Sequence changes in a nanobody against a Sel1 repeat family protein

The target is a Sel1 repeat family protein from an unclassified Mesorhizobium.

Target sequence: MRLLVVLCAMLICDQSQAQSTSDLVKLSEKSYAAFECAALASTANFSDEQARLFKLGYEQGKVFLQAYADGKIKDSDVEPIGFWGNMHDGPNIDFKLGVIWASAYRNTHEDIWKKPDGSNVNIADWTDLAILKFTHQDCRSLL

Starting nanobody, numbered sequentially along the chain: DVQLQASGGGSVQAGGSLRLSCVASQNVPDFVKVGWYRQVPGSQRERVALILYEKIEYAGSVEGRFTISRDNAKNSIYLQMNNLKPEDSAVYYCRALYYGIYWGQGTQVTVSS

This is the structural model for those sequences.
Amino acid sequence: MRLLVVLCAMLICDQSQAQSTSDLVKLSEKSYAAFECAALASTANFSDEQARLFKLGYEQGKVFLQAYADGKIKDSDVEPIGFWGNMHDGPNIDFKLGVIWASAYRNTHEDIWKKPDGSNVNIADWTDLAILKFTHQDCRSLL
Amino acid sequence: DVQLQASGGGSVQAGGSLRLSCVASQNVPDFVKVGWYRQVPGSQRERVALILYEKIEYAGSVEGRFTISRDNAKNSIYLQMNNLKPEDSAVYYCRALYYGIYWGQGTQVTVSS
Repeated sequence: MRLLVVLCAMLICDQSQAQSTSDLVKLSEKSYAAFECAALASTANFSDEQARLFKLGYEQGKVFLQAYADGKIKDSDVEPIGFWGNMHDGPNIDFKLGVIWASAYRNTHEDIWKKPDGSNVNIADWTDLAILKFTHQDCRSLL
Repeated sequence: DVQLQASGGGSVQAGGSLRLSCVASQNVPDFVKVGWYRQVPGSQRERVALILYEKIEYAGSVEGRFTISRDNAKNSIYLQMNNLKPEDSAVYYCRALYYGIYWGQGTQVTVSS
């Protein structure tokens, strides 16, 4: 009876920690998506959306990075890509968000700048490619 | 792939009117952006008119004289050109954004003095 209760309490505690960790990991995924959408909005000349999405990405990313600095997130809880592949550089949270932002910008723009064959995309097409990606990523509805 | 067929060009006297048509192989309402561009030999292609989502924009040189529209039932995009001037003489291209960037074949507009 008491041993089974202790096992159940430990299992419930582990599941509760994993759910809290999972919610924070999802927040960092939303942060990176918001930064990607802000980067696309910038090239698309959607000034109000750029400001909204950048703020969203910054605030959500800051919450995650604070939790990571507090030891609430282990490296084994994340994959080494996107947000988490870029969170290790810099002396403070704001600098790390800058590196993550630069990564999101590059990640969304490689196929705006370059064709699959490695040749340059005409600069006159960059805005329209950004509009396409912004639309198809559902950036207008991202909250 | 999207196919765009532009038509309606021709020769007209200054002050006249023409209507360009662009028939699409896909449903026009699904296009993120549709527009008309024009080019004279030796110059860069310039934007004339566009529809982006629900917004319409015109080049300053044609505002008040040209009207872009689309007709969902006919899968068509139009450019109504009124009060034509010799400087409107160009090859006109329709363009659409769908899951890529697509251009129609050009249609020649020639406006005589």

All structures and outcomes here are computed, with each change judged from a predicted interface rather than measured.

The first step, G100D in the nanobody's CDR3, is predicted to strengthen binding. The glycine only grazes target L132, and the aspartate grazes L129 and L132. Elsewhere, the backbone of binder Y98 gains a hydrogen bond to target H136, while binder Y99 stops packing on H136 and binder R95 stops packing on target D128. The benefit may come from a slight resettling of the loop. This design becomes the parent sequence, the best so far and the base for further replacements.

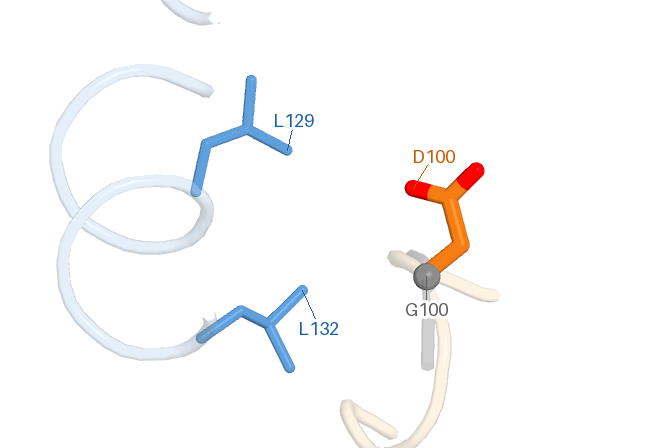
G100D beside target L129 and L132, with the old side chain gray, the new one orange and target residues blue. Dashes in these pictures mark polar contacts in a single prediction; the discussion ignores those that don't recur across predictions.

With K33R in CDR1, the nanobody is predicted to bind far more weakly. The lysine forms a salt bridge with target D128, whereas the arginine variant has no reliable docked position. The charge is the same, so arginine's longer reach and broad tip may be the problem. K33 stays.

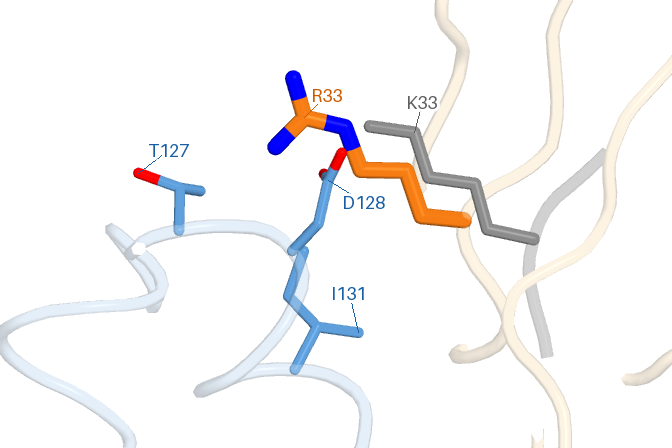
K33R with target T127, D128 and I131.

L97P in CDR3 makes a much poorer predicted binder. The leucine lies against target D128 and L132, and with proline the complex becomes uncertain. Proline offers less hydrophobic reach and restricts the backbone, either of which could upset the fit. The parent sequence is unchanged.

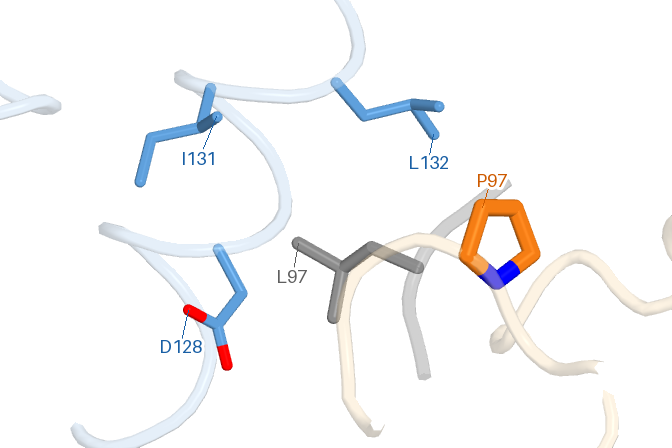
L97P with target D128, I131 and L132.

Y98R, also in CDR3, is predicted to diminish binding sharply and is dropped. The tyrosine hydrogen-bonds to target H136 through its backbone, which arginine could also do, yet the variant finds no convincing placement. The contacts don't explain this, though the ring may help shape the loop.

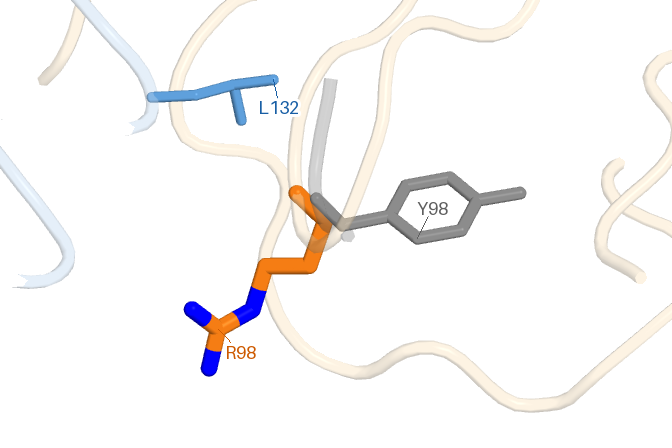
Y98R near target L132.

D100N in CDR3 is predicted to weaken binding greatly, so the aspartate remains. It only brushes target L129 and L132, but its nearly identical, neutral counterpart leaves the binding mode unresolved. The negative charge may matter, although no salt bridge accounts for it.

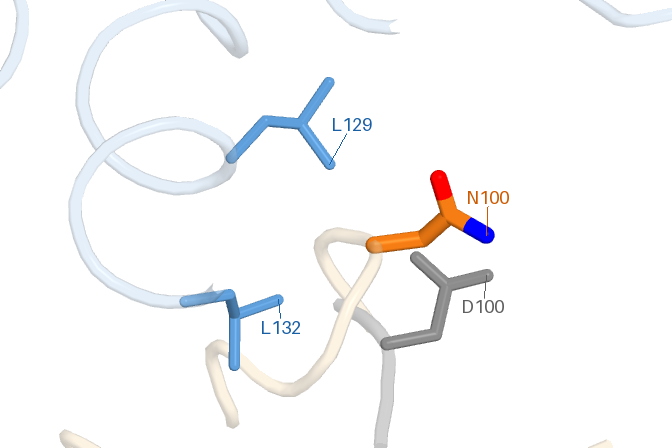
D100N laid onto the parent's pose, with target L129 and L132.

The next step pairs Y53L in CDR2 with Y98D in CDR3, giving a far poorer predicted binder. In the parent sequence, Y53 packs against target F46, T135 and R140 and hydrogen-bonds to T135, while the Y98 backbone bonds to target H136. The variant cannot be placed with confidence. Leucine lacks tyrosine's ring and hydroxyl, but either replacement could be responsible, and neither is kept.

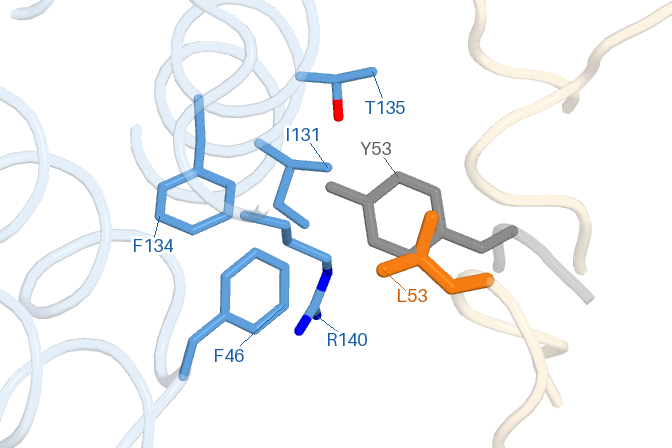
Y53L with target F46, I131, F134, T135 and R140.

L97Y in CDR3 is predicted to bind much more weakly and is set aside. Leucine's packing on target D128 and L132 gives way to an uncertain complex. Since proline also fares badly, this spot on the target helix seems to need leucine's particular size and shape.

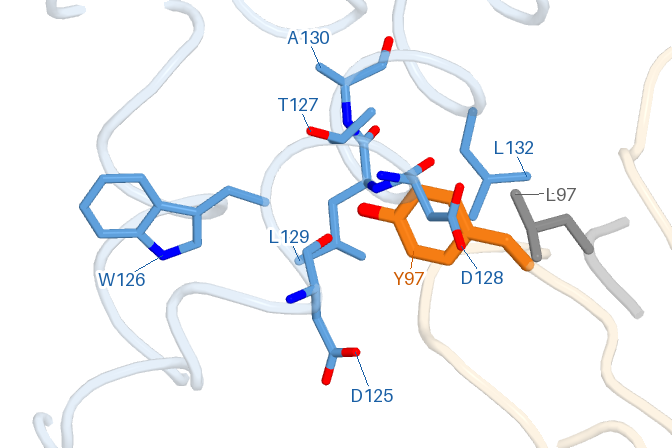
L97Y laid onto the parent's pose, with target D125, W126, T127, D128, L129, A130 and L132.

In CDR2, L52S is predicted to diminish binding severely. The leucine rests on target F46, in a loop, and I131, in a helix, while the serine variant has no dependable pose. A small polar side chain probably cannot cover this hydrophobic pair. L52 is retained.

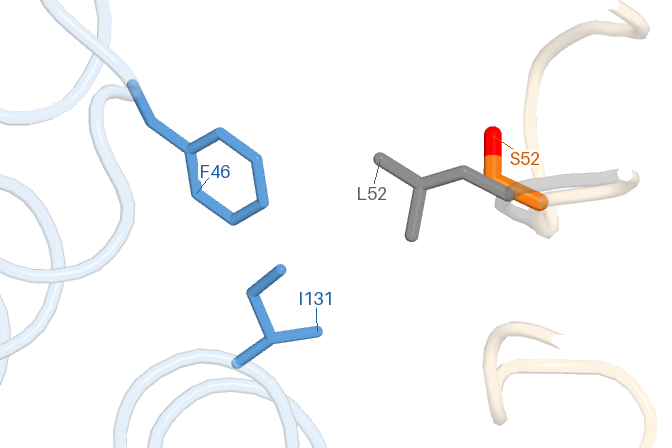
L52S laid onto the parent's pose, with target F46 and I131.

Together, P29S in CDR1 and R95N in CDR3 make a better predicted binder. Neither proline nor serine at 29 keeps steady contact with the target. R95 forms salt bridges with target D125 and D128, whereas the asparagine merely skims D128, and binder L97 now packs on target I131 as well. Those salt bridges are evidently dispensable in this combination. A shorter side chain at 95 might let the loop seat better, or serine might relax CDR1, but the two effects cannot be separated. Both enter the parent sequence.

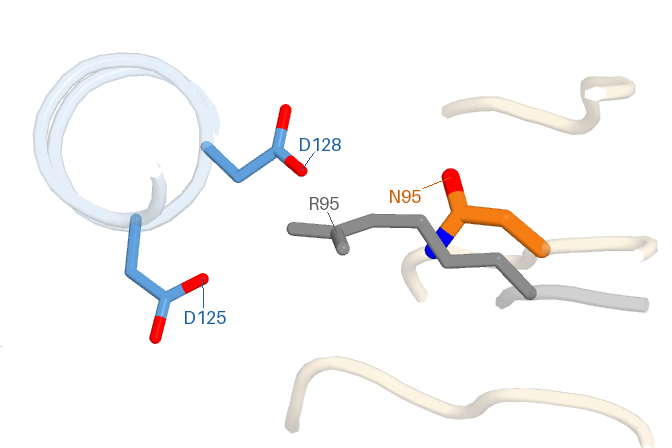
R95N with target D125 and D128.

On this new background, K33R is again predicted to weaken binding greatly. The lysine's salt bridge to target D128 is still present in the parent sequence, and the arginine variant again lacks a trustworthy pose. Removing the arginine at 95 has not made one acceptable at 33, so the lysine stays.

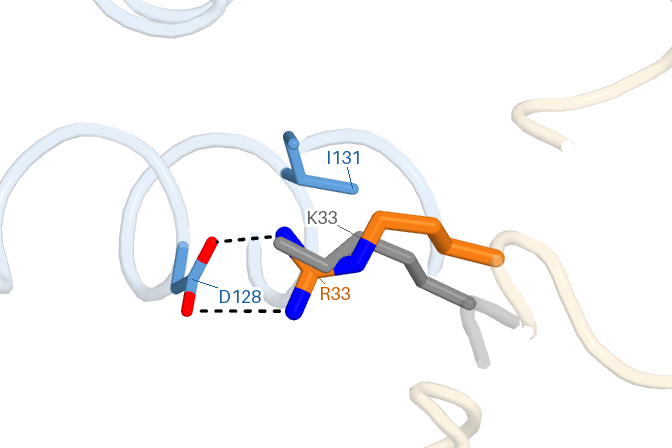
K33R with target D128 and I131.

Combining L52N in CDR2 with I101T in CDR3 yields a much poorer predicted binder, and both are discarded. L52 covers target F46 and I131, and I101 lies along target D125, D128 and L129. With the two replaced, no clear docking emerges. Each trades hydrophobic surface for a polar group, so either or both could account for the loss.

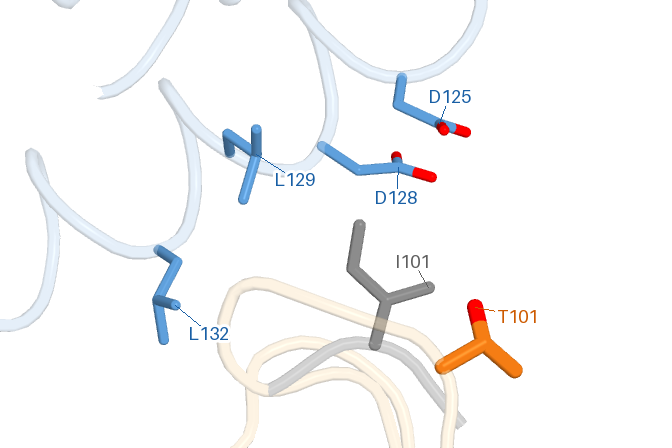
I101T with target D125, D128, L129 and L132.

The V32H variant, changed in CDR1, is predicted to bind far more weakly. Valine packs on target T135, but with histidine the nanobody's position is uncertain. A larger, more polar ring may not fit where the compact valine meets the helix. The parent sequence keeps V32.

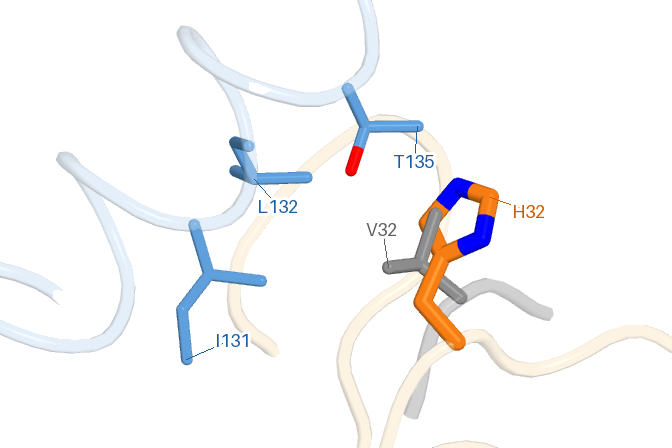
V32H with target I131, L132 and T135.

I101L in CDR3 is predicted to diminish binding steeply and goes no further. Isoleucine sits against target D125, D128 and L129, while leucine gives no credible arrangement. The two share size and hydrophobicity, which suggests that the position of the branch matters. Branching near the backbone may not suffice, since threonine has it too, though that was only tried in a pair.

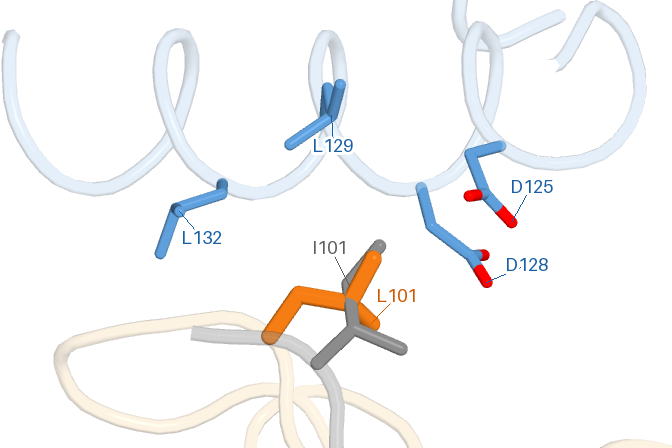
I101L with target D125, D128, L129 and L132.

Y53D in CDR2 produces a far poorer predicted binder. Tyrosine packs on target F46, T135 and R140 and hydrogen-bonds to T135, whereas aspartate retains just a glancing contact with R140. An acid near an arginine looks attractive, but it apparently cannot make up for the ring's broad packing and the hydrogen bond. Y53 stays.

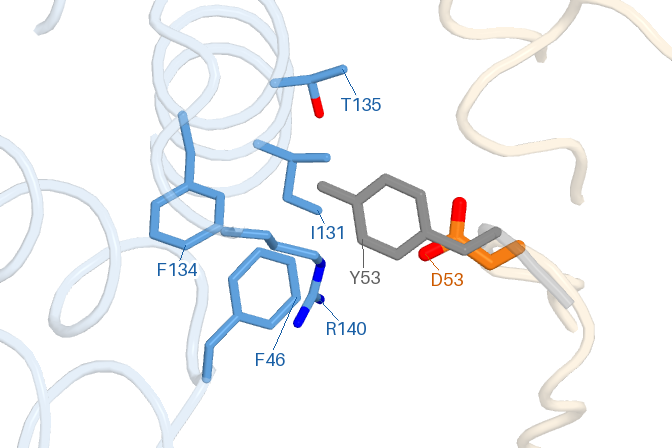
Y53D with target F46, I131, F134, T135 and R140.

K33W in CDR1 plus Y99E in CDR3 is predicted to weaken binding drastically, leaving the parent sequence as it is. K33 pairs with target D128 and Y99 lightly touches target L132 and H136, but the double variant has no well-defined pose. Tryptophan cannot form the salt bridge, a plausible cause, though the glutamate may contribute too.

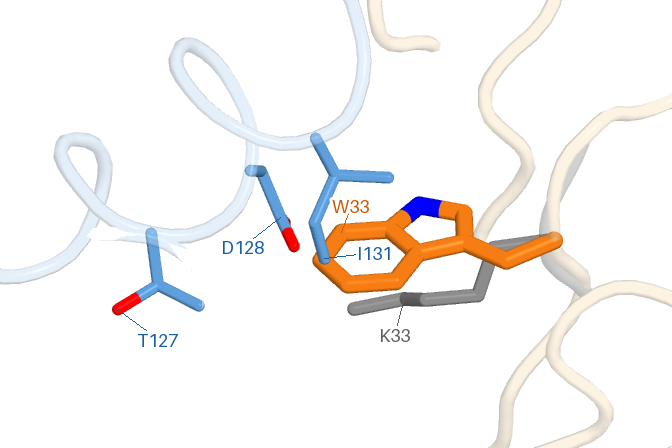
K33W laid onto the parent's pose, with target T127, D128 and I131.

Y99T in CDR3 is predicted to boost binding and is carried forward. Threonine grazes target L132 and H136 just as tyrosine does, so the contacts don't explain the gain. A smaller side chain may simply suit the loop where the ring has little to pack on.

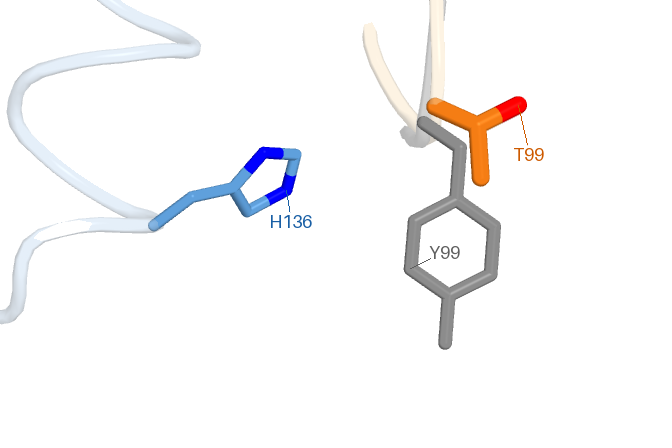
Y99T beside target H136.

The best design overall carries P29S, R95N, Y99T and G100D. It is a far better predicted binder than the starting nanobody, although its modelled interface is only moderately confident.

Final sequence: DVQLQASGGGSVQAGGSLRLSCVASQNVSDFVKVGWYRQVPGSQRERVALILYEKIEYAGSVEGRFTISRDNAKNSIYLQMNNLKPEDSAVYYCNALYTDIYWGQGTQVTVSS

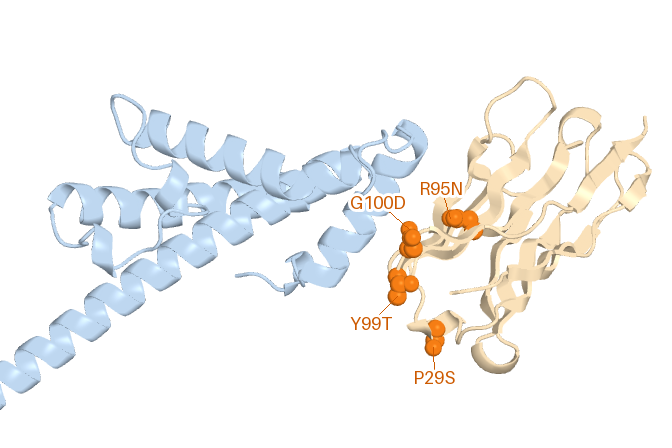
The final complex, with the target pale blue, the binder pale orange and side chains that differ from the start as orange spheres.

The predictions favor a binder that fits closely along the target's helical surface from D125 to R140 and also reaches F46. On the binder, that means leucine at 52 over target F46 and I131, and tyrosine at 53 against F46 and R140 with a hydrogen bond to T135. It also means a compact valine at 32 on T135 and lysine at 33 paired with D128. In CDR3, leucine at 97 covers target D128, I131 and L132, isoleucine at 101 lies on D125, D128 and L129, and tyrosine at 98 offers its backbone to H136.

The predicted gains come at positions that end up touching the target lightly or not at all: aspartate at 100, threonine at 99, and serine at 29 together with asparagine at 95. The predictions argue against small polar residues at 52 or 53, bulkier rings at 32 or 97, proline at 97 and arginine at 98. Even the conservative-looking K33R, D100N and I101L are best avoided.